# Redesigning a nanobody against a PadR family regulator

The target was a bacterial DNA-binding transcriptional regulator of the PadR family.

Target sequence: MAFRGDTEALILATLSGGPQHGYEITRRVNGLDGMKIQDGQLYPILHRLESEGMITAEWVPQEGKPARKVYRLTEAGGKKLEEKRTDWETFASSVSALLAKPEVRNA

Starting nanobody, numbered sequentially along the chain: EVQLVESGGGLVQAGGSLRLSCAASGSTSDILQMGWYRQAPGKQRVVVASIADDDITKYSNSVKGRFTISRDNAKNTVYLQMNSLKPEDTAVYYCWLENILDKDYWGQGTQVTVSS

Modelled complex:
Amino acid sequence: MAFRGDTEALILATLSGGPQHGYEITRRVNGLDGMKIQDGQLYPILHRLESEGMITAEWVPQEGKPARKVYRLTEAGGKKLEEKRTDWETFASSVSALLAKPEVRNA
Amino acid sequence: EVQLVESGGGLVQAGGSLRLSCAASGSTSDILQMGWYRQAPGKQRVVVASIADDDITKYSNSVKGRFTISRDNAKNTVYLQMNSLKPEDTAVYYCWLENILDKDYWGQGTQVTVSS
Repeated sequence: MAFRGDTEALILATLSGGPQHGYEITRRVNGLDGMKIQDGQLYPILHRLESEGMITAEWVPQEGKPARKVYRLTEAGGKKLEEKRTDWETFASSVSALLAKPEVRNA
Repeated sequence: EVQLVESGGGLVQAGGSLRLSCAASGSTSDILQMGWYRQAPGKQRVVVASIADDDITKYSNSVKGRFTISRDNAKNTVYLQMNSLKPEDTAVYYCWLENILDKDYWGQGTQVTVSS
């Protein structure tokens, strides 16, 4: 729920294991059940994260081809991802506790 | 889905100039970079010049100082100004576009022939 509505956090999470290009970011997010980055959605989000200093981009050389744009998490992006992960864990724990509780009576 | 339409090729004498144009249409909201490749007879297709979405340009060493790539964002059109043309620039020139998902799109190519 919280992470489903926070596509930026999911994109940051795809980068926590190392640099990724746009196809791989999309593939990883869309691999989550019920998640889909819509057409035209990825570019503006990556641009915003870059402008905010949460990710950086590097043009990686390829033999005989123009360079490929690869994104990586910055230190600030890593801190933002950690905040998001902590918020999710707190929320998920609260939801799990609520779902496990017997019926609450208000009398 | 993107369609690329090139124009501006032709026959020119060495030392002359040509300007190639390539207009992109279709799903153009997530273009990462555009550019030009060329393929000389019997050779592999190789990159000539590229321009990224932040307007950073790159050129192969064989064309630096002679060719200039530019872009008109309002029209999703890229241009290649080719000056001081040499016979070794003779090739089919292909417009190329890469989107944010790393998909490549190609034009049909336009012939450039530089006579000595």

All structures and binding outcomes described here came from a prediction model, and none were measured.

## Step 1: S29Y and D53S

Following S29Y and D53S, predicted affinity fell sharply relative to the starting design, which remained the incumbent, the best design so far. In the binder's CDR2 loop, D53 had formed a hydrogen bond with target Y43 and a salt bridge with target K69, while S29 in CDR1 only grazed the target. The variant could not be placed reliably. Serine cannot form that salt bridge, though the bulky new tyrosine may also have mattered.

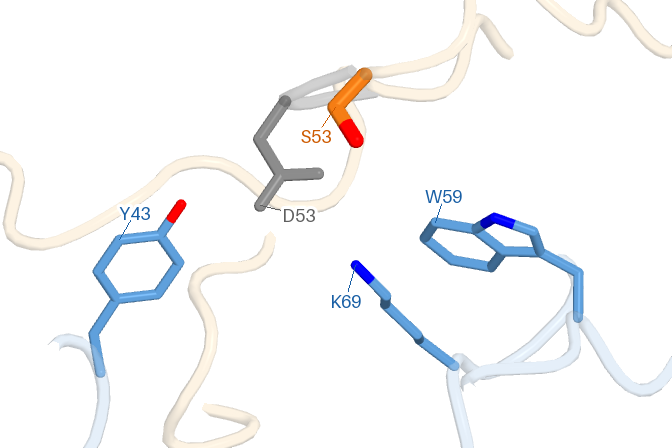
D53S beside target Y43, W59 and K69, with the old side chain in gray, the new one in orange and target residues in blue. These views use one predicted model apiece and draw its polar contacts as dashes; the text counts only contacts that most of the models share.

## Step 2: I31K and Q33I

Compared with the incumbent, the binder carrying I31K and Q33I showed a large loss of predicted affinity. Binder Q33 had rested against target W59 and hydrogen-bonded to the backbone of target A67, whereas I31 hardly reached target Y43. No clear binding mode emerged, perhaps because an isoleucine side chain cannot make that hydrogen bond, or because the added charge was unwelcome.

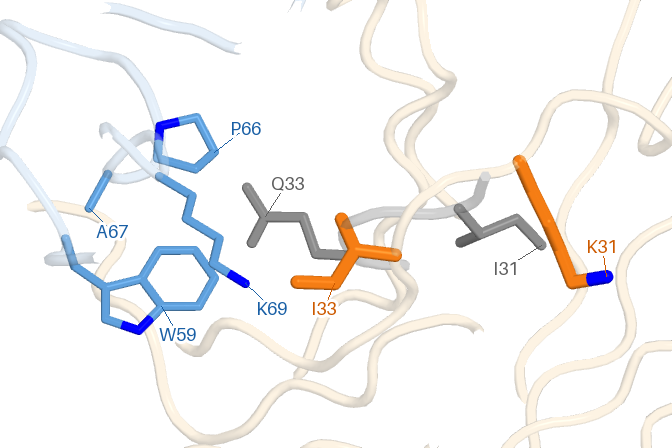
Q33I and I31K with target W59, P66, A67 and K69.

## Step 3: I31R, L32T and D53R

The I31R, L32T and D53R variant was predicted to be strongly affinity-lowering. Binder L32 had lain against target W59 and K69, and threonine offers less nonpolar surface. Arginine at 53 also reversed the charge facing that lysine. Repulsion is plausible, but the variant's placement was too uncertain to show it.

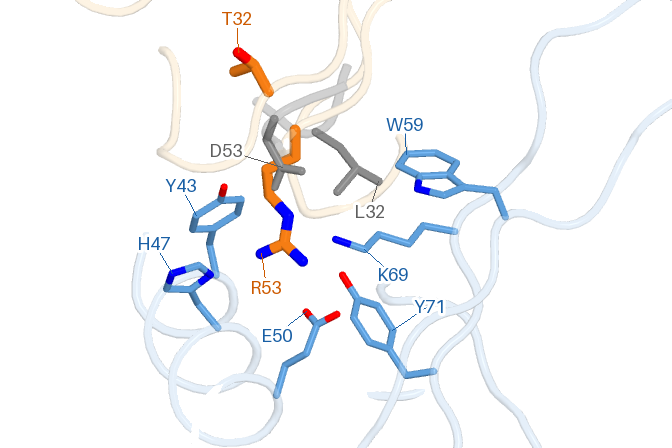
D53R and L32T, with the variant laid onto the earlier design's pose, near target Y43, W59 and K69.

## Step 4: L32F, A52L and D102L

Engineered into the incumbent, L32F, A52L and D102L greatly loosened predicted binding. Binder L32 and A52 had both touched target W59, where larger side chains may not have fitted. In CDR3, D102 had hydrogen-bonded to target H21 and the backbone of target Y23, which a leucine side chain cannot do. The model found no convincing arrangement for the new complex.

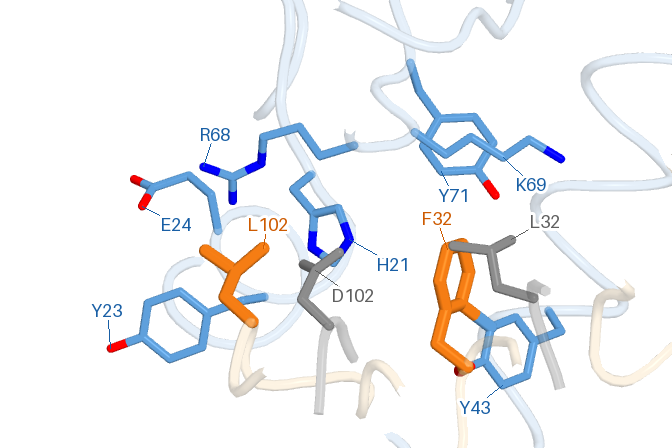
D102L and L32F among target H21, Y23, Y43 and K69.

## Step 5: S29R, I31Q and A52V

Computed affinity dropped far below the incumbent's after S29R, I31Q and A52V. Binder S29 and I31 had made only glancing contacts, and A52 had sat against target W59. Branched valine might have crowded that ring, but with no dependable structure for the variant, the cause stayed open.

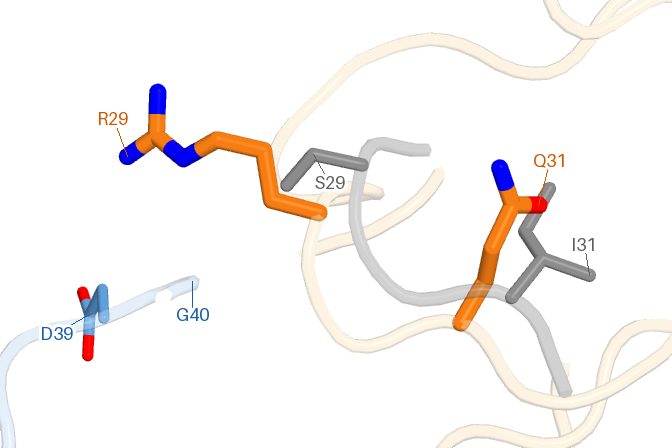
S29R and I31Q near target D39 and G40.

## Step 6: D53N and E98N

Against the incumbent, the binder with D53N and E98N suffered a steep loss of modelled affinity. Asparagine keeps roughly the shape of binder D53 but lacks the charge that paired with target K69. Binder E98 had only brushed target W59 and A67. The variant had no settled position, which suggested that at least one of these acidic groups mattered.

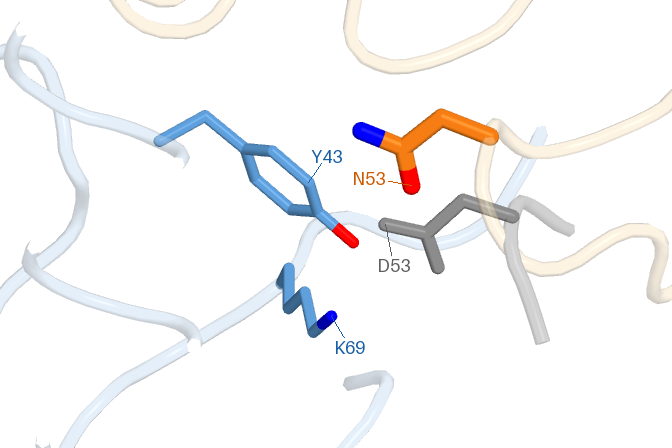
D53N next to target Y43 and K69.

## Step 7: L32M, D53F and L101H

The combination of L32M, D53F and L101H came out as severely affinity-lowering in the prediction. Phenylalanine could supply neither of binder D53's polar links to target Y43 and K69. The other changes replaced leucines that had leaned on the target, L32 on W59 and K69, and L101 on T26. No trustworthy complex emerged to separate these effects.

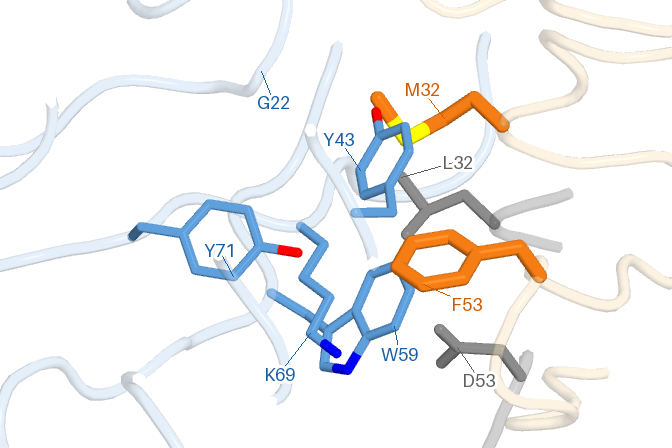
D53F and L32M with target Y43, W59 and K69.

## Step 8: A52I, L101F and D102N

Introducing A52I, L101F and D102N weakened predicted binding greatly, so the starting design was still the incumbent. The changes added bulk where the binder had met target W59 and T26, and removed a charge beside target H21 and Y23. Crowding or altered hydrogen bonding could have been responsible, but the new contacts could not be established.

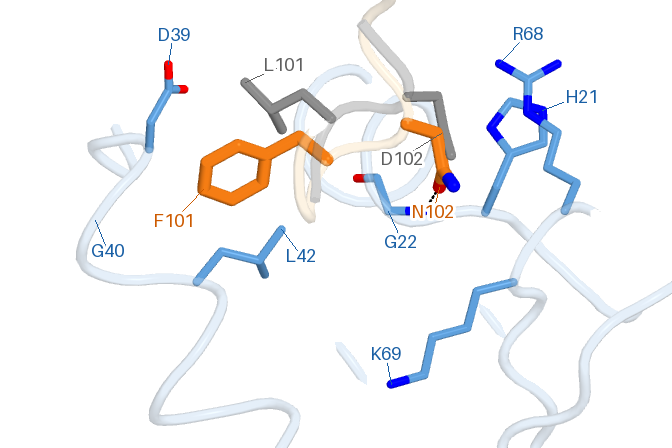
D102N and L101F near target H21, D39, L42 and R68.

## Step 9: D30S, L32I and D102E

With D30S, L32I and D102E, predicted affinity increased over the incumbent's, and all three changes were carried forward.

Binder D30 had touched target Y43. S30 kept that contact and added a hydrogen bond to target D39, which a neutral hydroxyl should approach more easily than another acid could. Binder I32 retained the leucine's contacts with target W59 and K69 and also reached Y43. The longer E102 gave up hydrogen bonds to target H21 and Y23, stayed against H21 and formed a salt bridge with target R68.

Elsewhere, binder I100 and L101 both gained contact with target D39, and I100 with target Y71. Since the changes arrived together, none could take the credit alone.

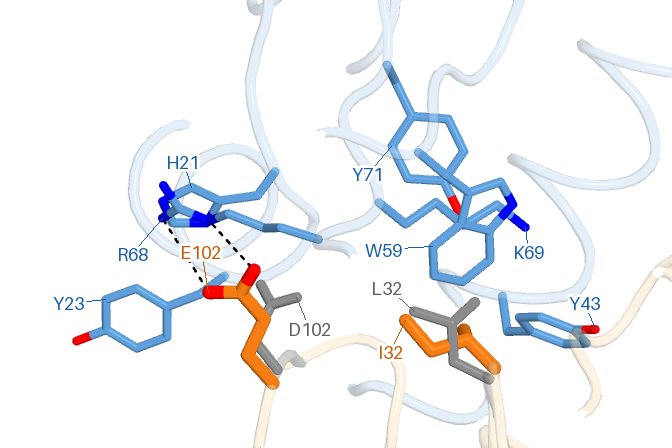
D102E and L32I among target H21, Y43, W59, R68 and K69.

## Step 10: I31A, N99D and E102D

In comparison to the new incumbent, the binder carrying I31A, N99D and E102D lost predicted affinity. Aspartate at 102 recovered its hydrogen bonds to target H21 and Y23 but gave up the salt bridge to R68. Binder A31, like I31, only skimmed target Y43.

Binder N99 had been at the edge of contact with target D39, whereas D99 made no lasting contact, and binder S30 and I100 lost hold of D39 too. Repulsion between the acids may have compounded the missing salt bridge.

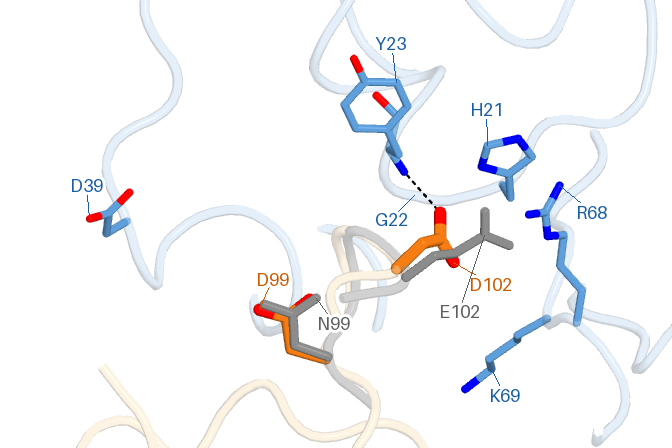
E102D and N99D with target H21, Y23, D39 and R68.

## Step 11: Q33P and D53Y

The Q33P and D53Y variant was modelled as heavily affinity-lowering. Proline removed the glutamine that had hydrogen-bonded to the backbone of target A67, and may have distorted CDR1. Tyrosine removed the binder's charge opposite target K69. Either could explain why the binder found no definite seat.

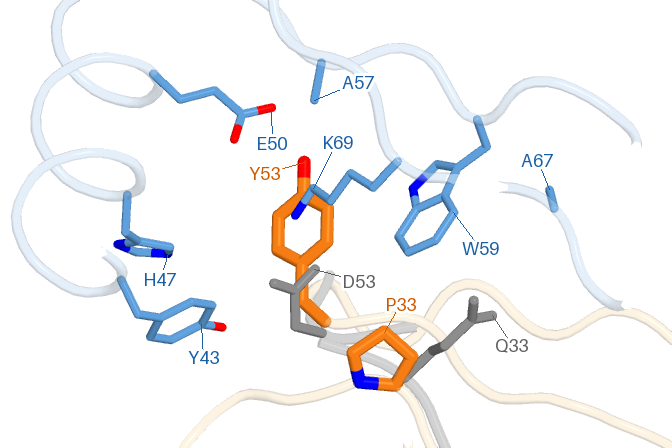
D53Y and Q33P, with the variant overlaid on the earlier design's pose, beside target Y43, W59, A67 and K69.

## Step 12: E98K and L101F

Built into the incumbent, E98K and L101F made predicted binding much looser. Binder L101 had nestled against target T26 and D39, while E98 scarcely met target A67. The variant's orientation was unresolved, and the old contacts did not explain so large a loss. Reversing a charge might have disturbed CDR3 itself.

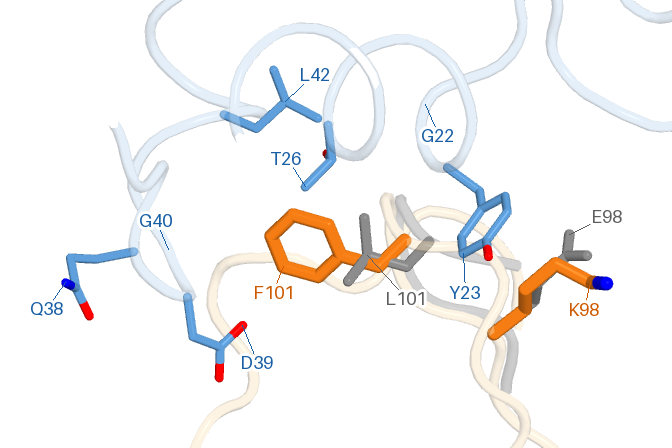
L101F and E98K near target Y23, T26, D39 and L42.

## Step 13: D53E, L101F and K103R

Predicted affinity was roughly maintained following D53E, L101F and K103R, and the incumbent stayed in place. Binder E53 kept the salt bridge to target K69 but lost its hydrogen bond and packing with Y43. F101 spread beyond target T26 and D39 to L42 and Y43, and R103 formed a salt bridge with target D39 where the lysine had made no stable contact.

Binder S50 also met target P66, but S30 let go of target D39 and I32 of target Y43. The gains and losses appeared to cancel.

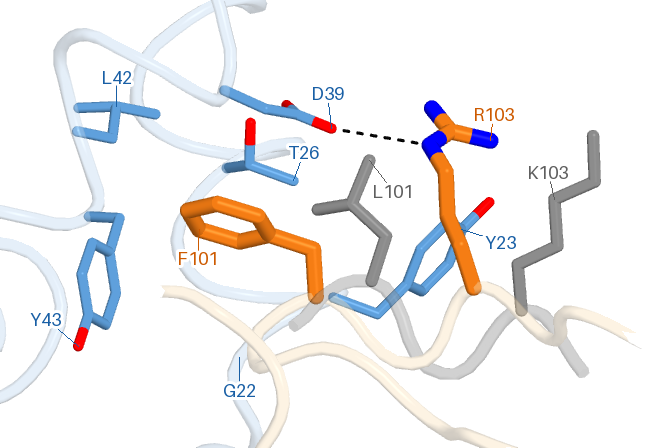
L101F and K103R with target T26, D39, L42 and Y43.

## Step 14: D53T and L101M

Relative to the incumbent, the binder bearing D53T and L101M showed a major loss of computed affinity. Threonine cannot form a salt bridge with target K69, and methionine put a more flexible chain where leucine had met target T26 and D39. The resulting complex was too doubtful to interpret, though the loss echoed earlier steps that removed the acid at binder position 53.

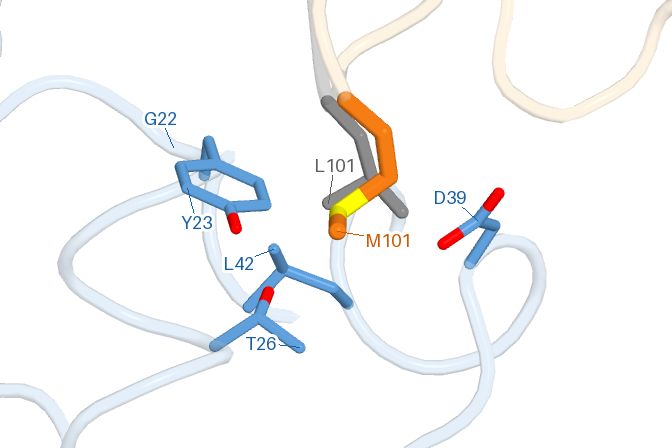
L101M beside target T26, D39 and L42.

## Step 15: D53E, I100P and L101F

The D53E, I100P and L101F variant was predicted to be affinity-lowering. Binder I100 had sat among target D39, L42, Y43, L46 and Y71, a largely hydrophobic patch. In the variant the binder shifted, with P100 against target H21 and F101 against target Y23. E53 hydrogen-bonded to target Y43 and the backbone of G22 and Y23, but no longer paired with K69.

D53E and L101F had been tolerated alongside K103R in step 13, so the rigid proline was a likely cause, although the absence of R103 could also have counted.

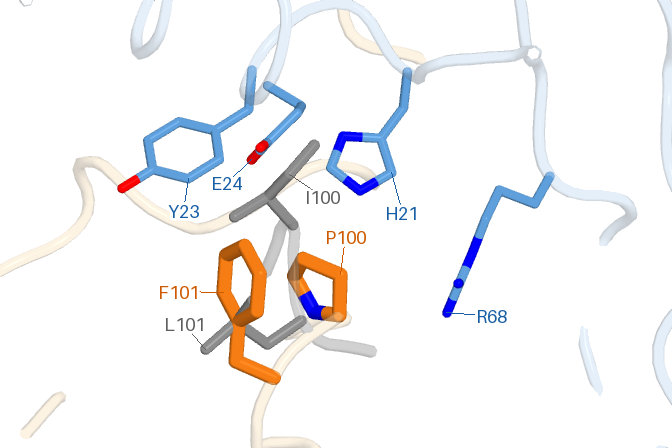
I100P and L101F, with the old binder laid onto the new pose, near target H21, Y23, E24 and R68.

## Step 16: S29F and I100V

Added to the incumbent, S29F and I100V tightened predicted binding, and both were kept. Where binder S29 had made only faint contact, F29 settled against target G40. Glycine has no side chain, so it can leave room for a flat ring to approach a helix.

The smaller V100 held on to target D39, L42 and Y43 but no longer reached L46 or Y71. Binder D53 stopped packing against target Y43 while keeping its hydrogen bond. The new aromatic contact may have outweighed these losses, but neither change was tested alone.

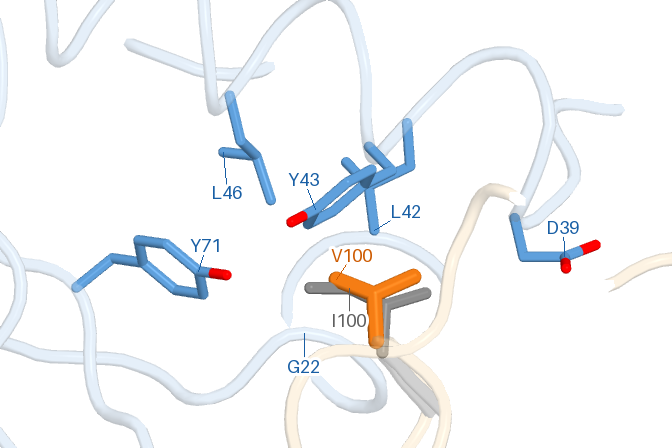
I100V among target D39, L42, Y43, L46 and Y71.

## Step 17: D53E, L101F and K103R

With the updated incumbent as reference, predicted affinity decreased drastically after D53E, L101F and K103R. Binder D53 had linked target Y43 and K69, L101 had touched target T26 and D39, and K103 had no regular partner. The variant could not be positioned with any certainty.

The same changes had been about neutral in step 13, so the difference lay with F29, V100 or both. The contacts did not reveal why.

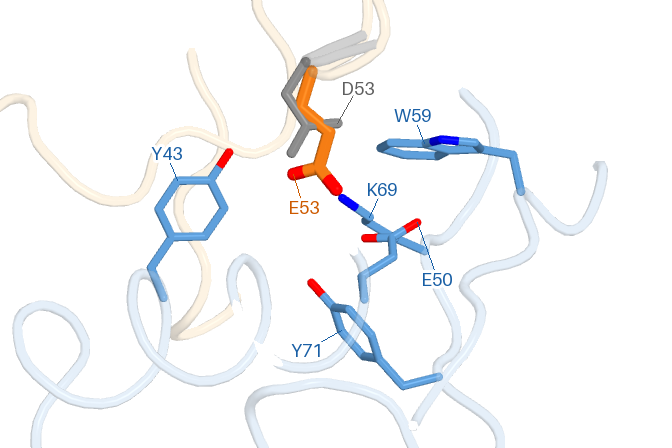
D53E, with the variant superimposed on the earlier design's pose, near target Y43, W59 and K69.

## The final design: S29F, D30S, L32I, I100V and D102E

The best design was the one from step 16. It was predicted to bind far better than the start, with moderate confidence in its modelled interface.

Final sequence: EVQLVESGGGLVQAGGSLRLSCAASGSTFSIIQMGWYRQAPGKQRVVVASIADDDITKYSNSVKGRFTISRDNAKNTVYLQMNSLKPEDTAVYYCWLENVLEKDYWGQGTQVTVSS

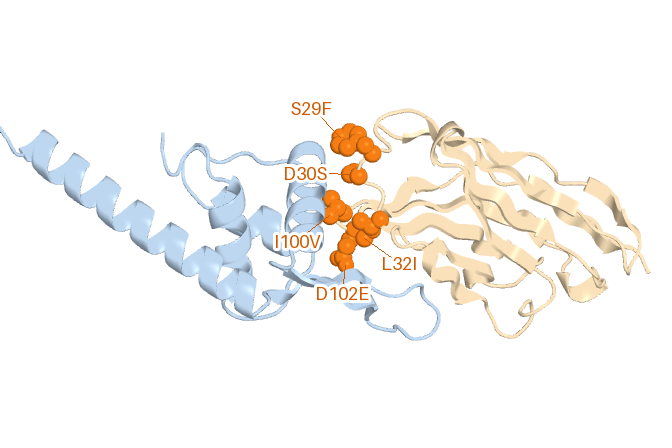
The whole final complex, with the target in pale blue, the binder in pale orange and side chains that differ from the start as orange spheres.

## What this target wants from a binder

The predictions favored acids facing the target's basic residues: binder D53 at K69 and E102 at R68. They also favored a small hydroxyl at binder position 30 for target D39, an aromatic ring at 29 over target G40, and branched hydrophobic side chains at 32, 100 and 101, together covering target T26, L42, Y43 and W59. Binder Q33 and A52 flanked target W59, while Y37, V47 and W96 gathered around target P66.

Changes always came in groups, so the warnings are inferences. Every variant without an acid at binder position 53 fared far worse, and even glutamate was tolerated in only one setting. The predictions also went against variants that enlarged A52, replaced I31, Q33 or E98, or put proline at 100. Phenylalanine at 101 was at best part of an even trade, and that trade did not survive changes elsewhere in the binder.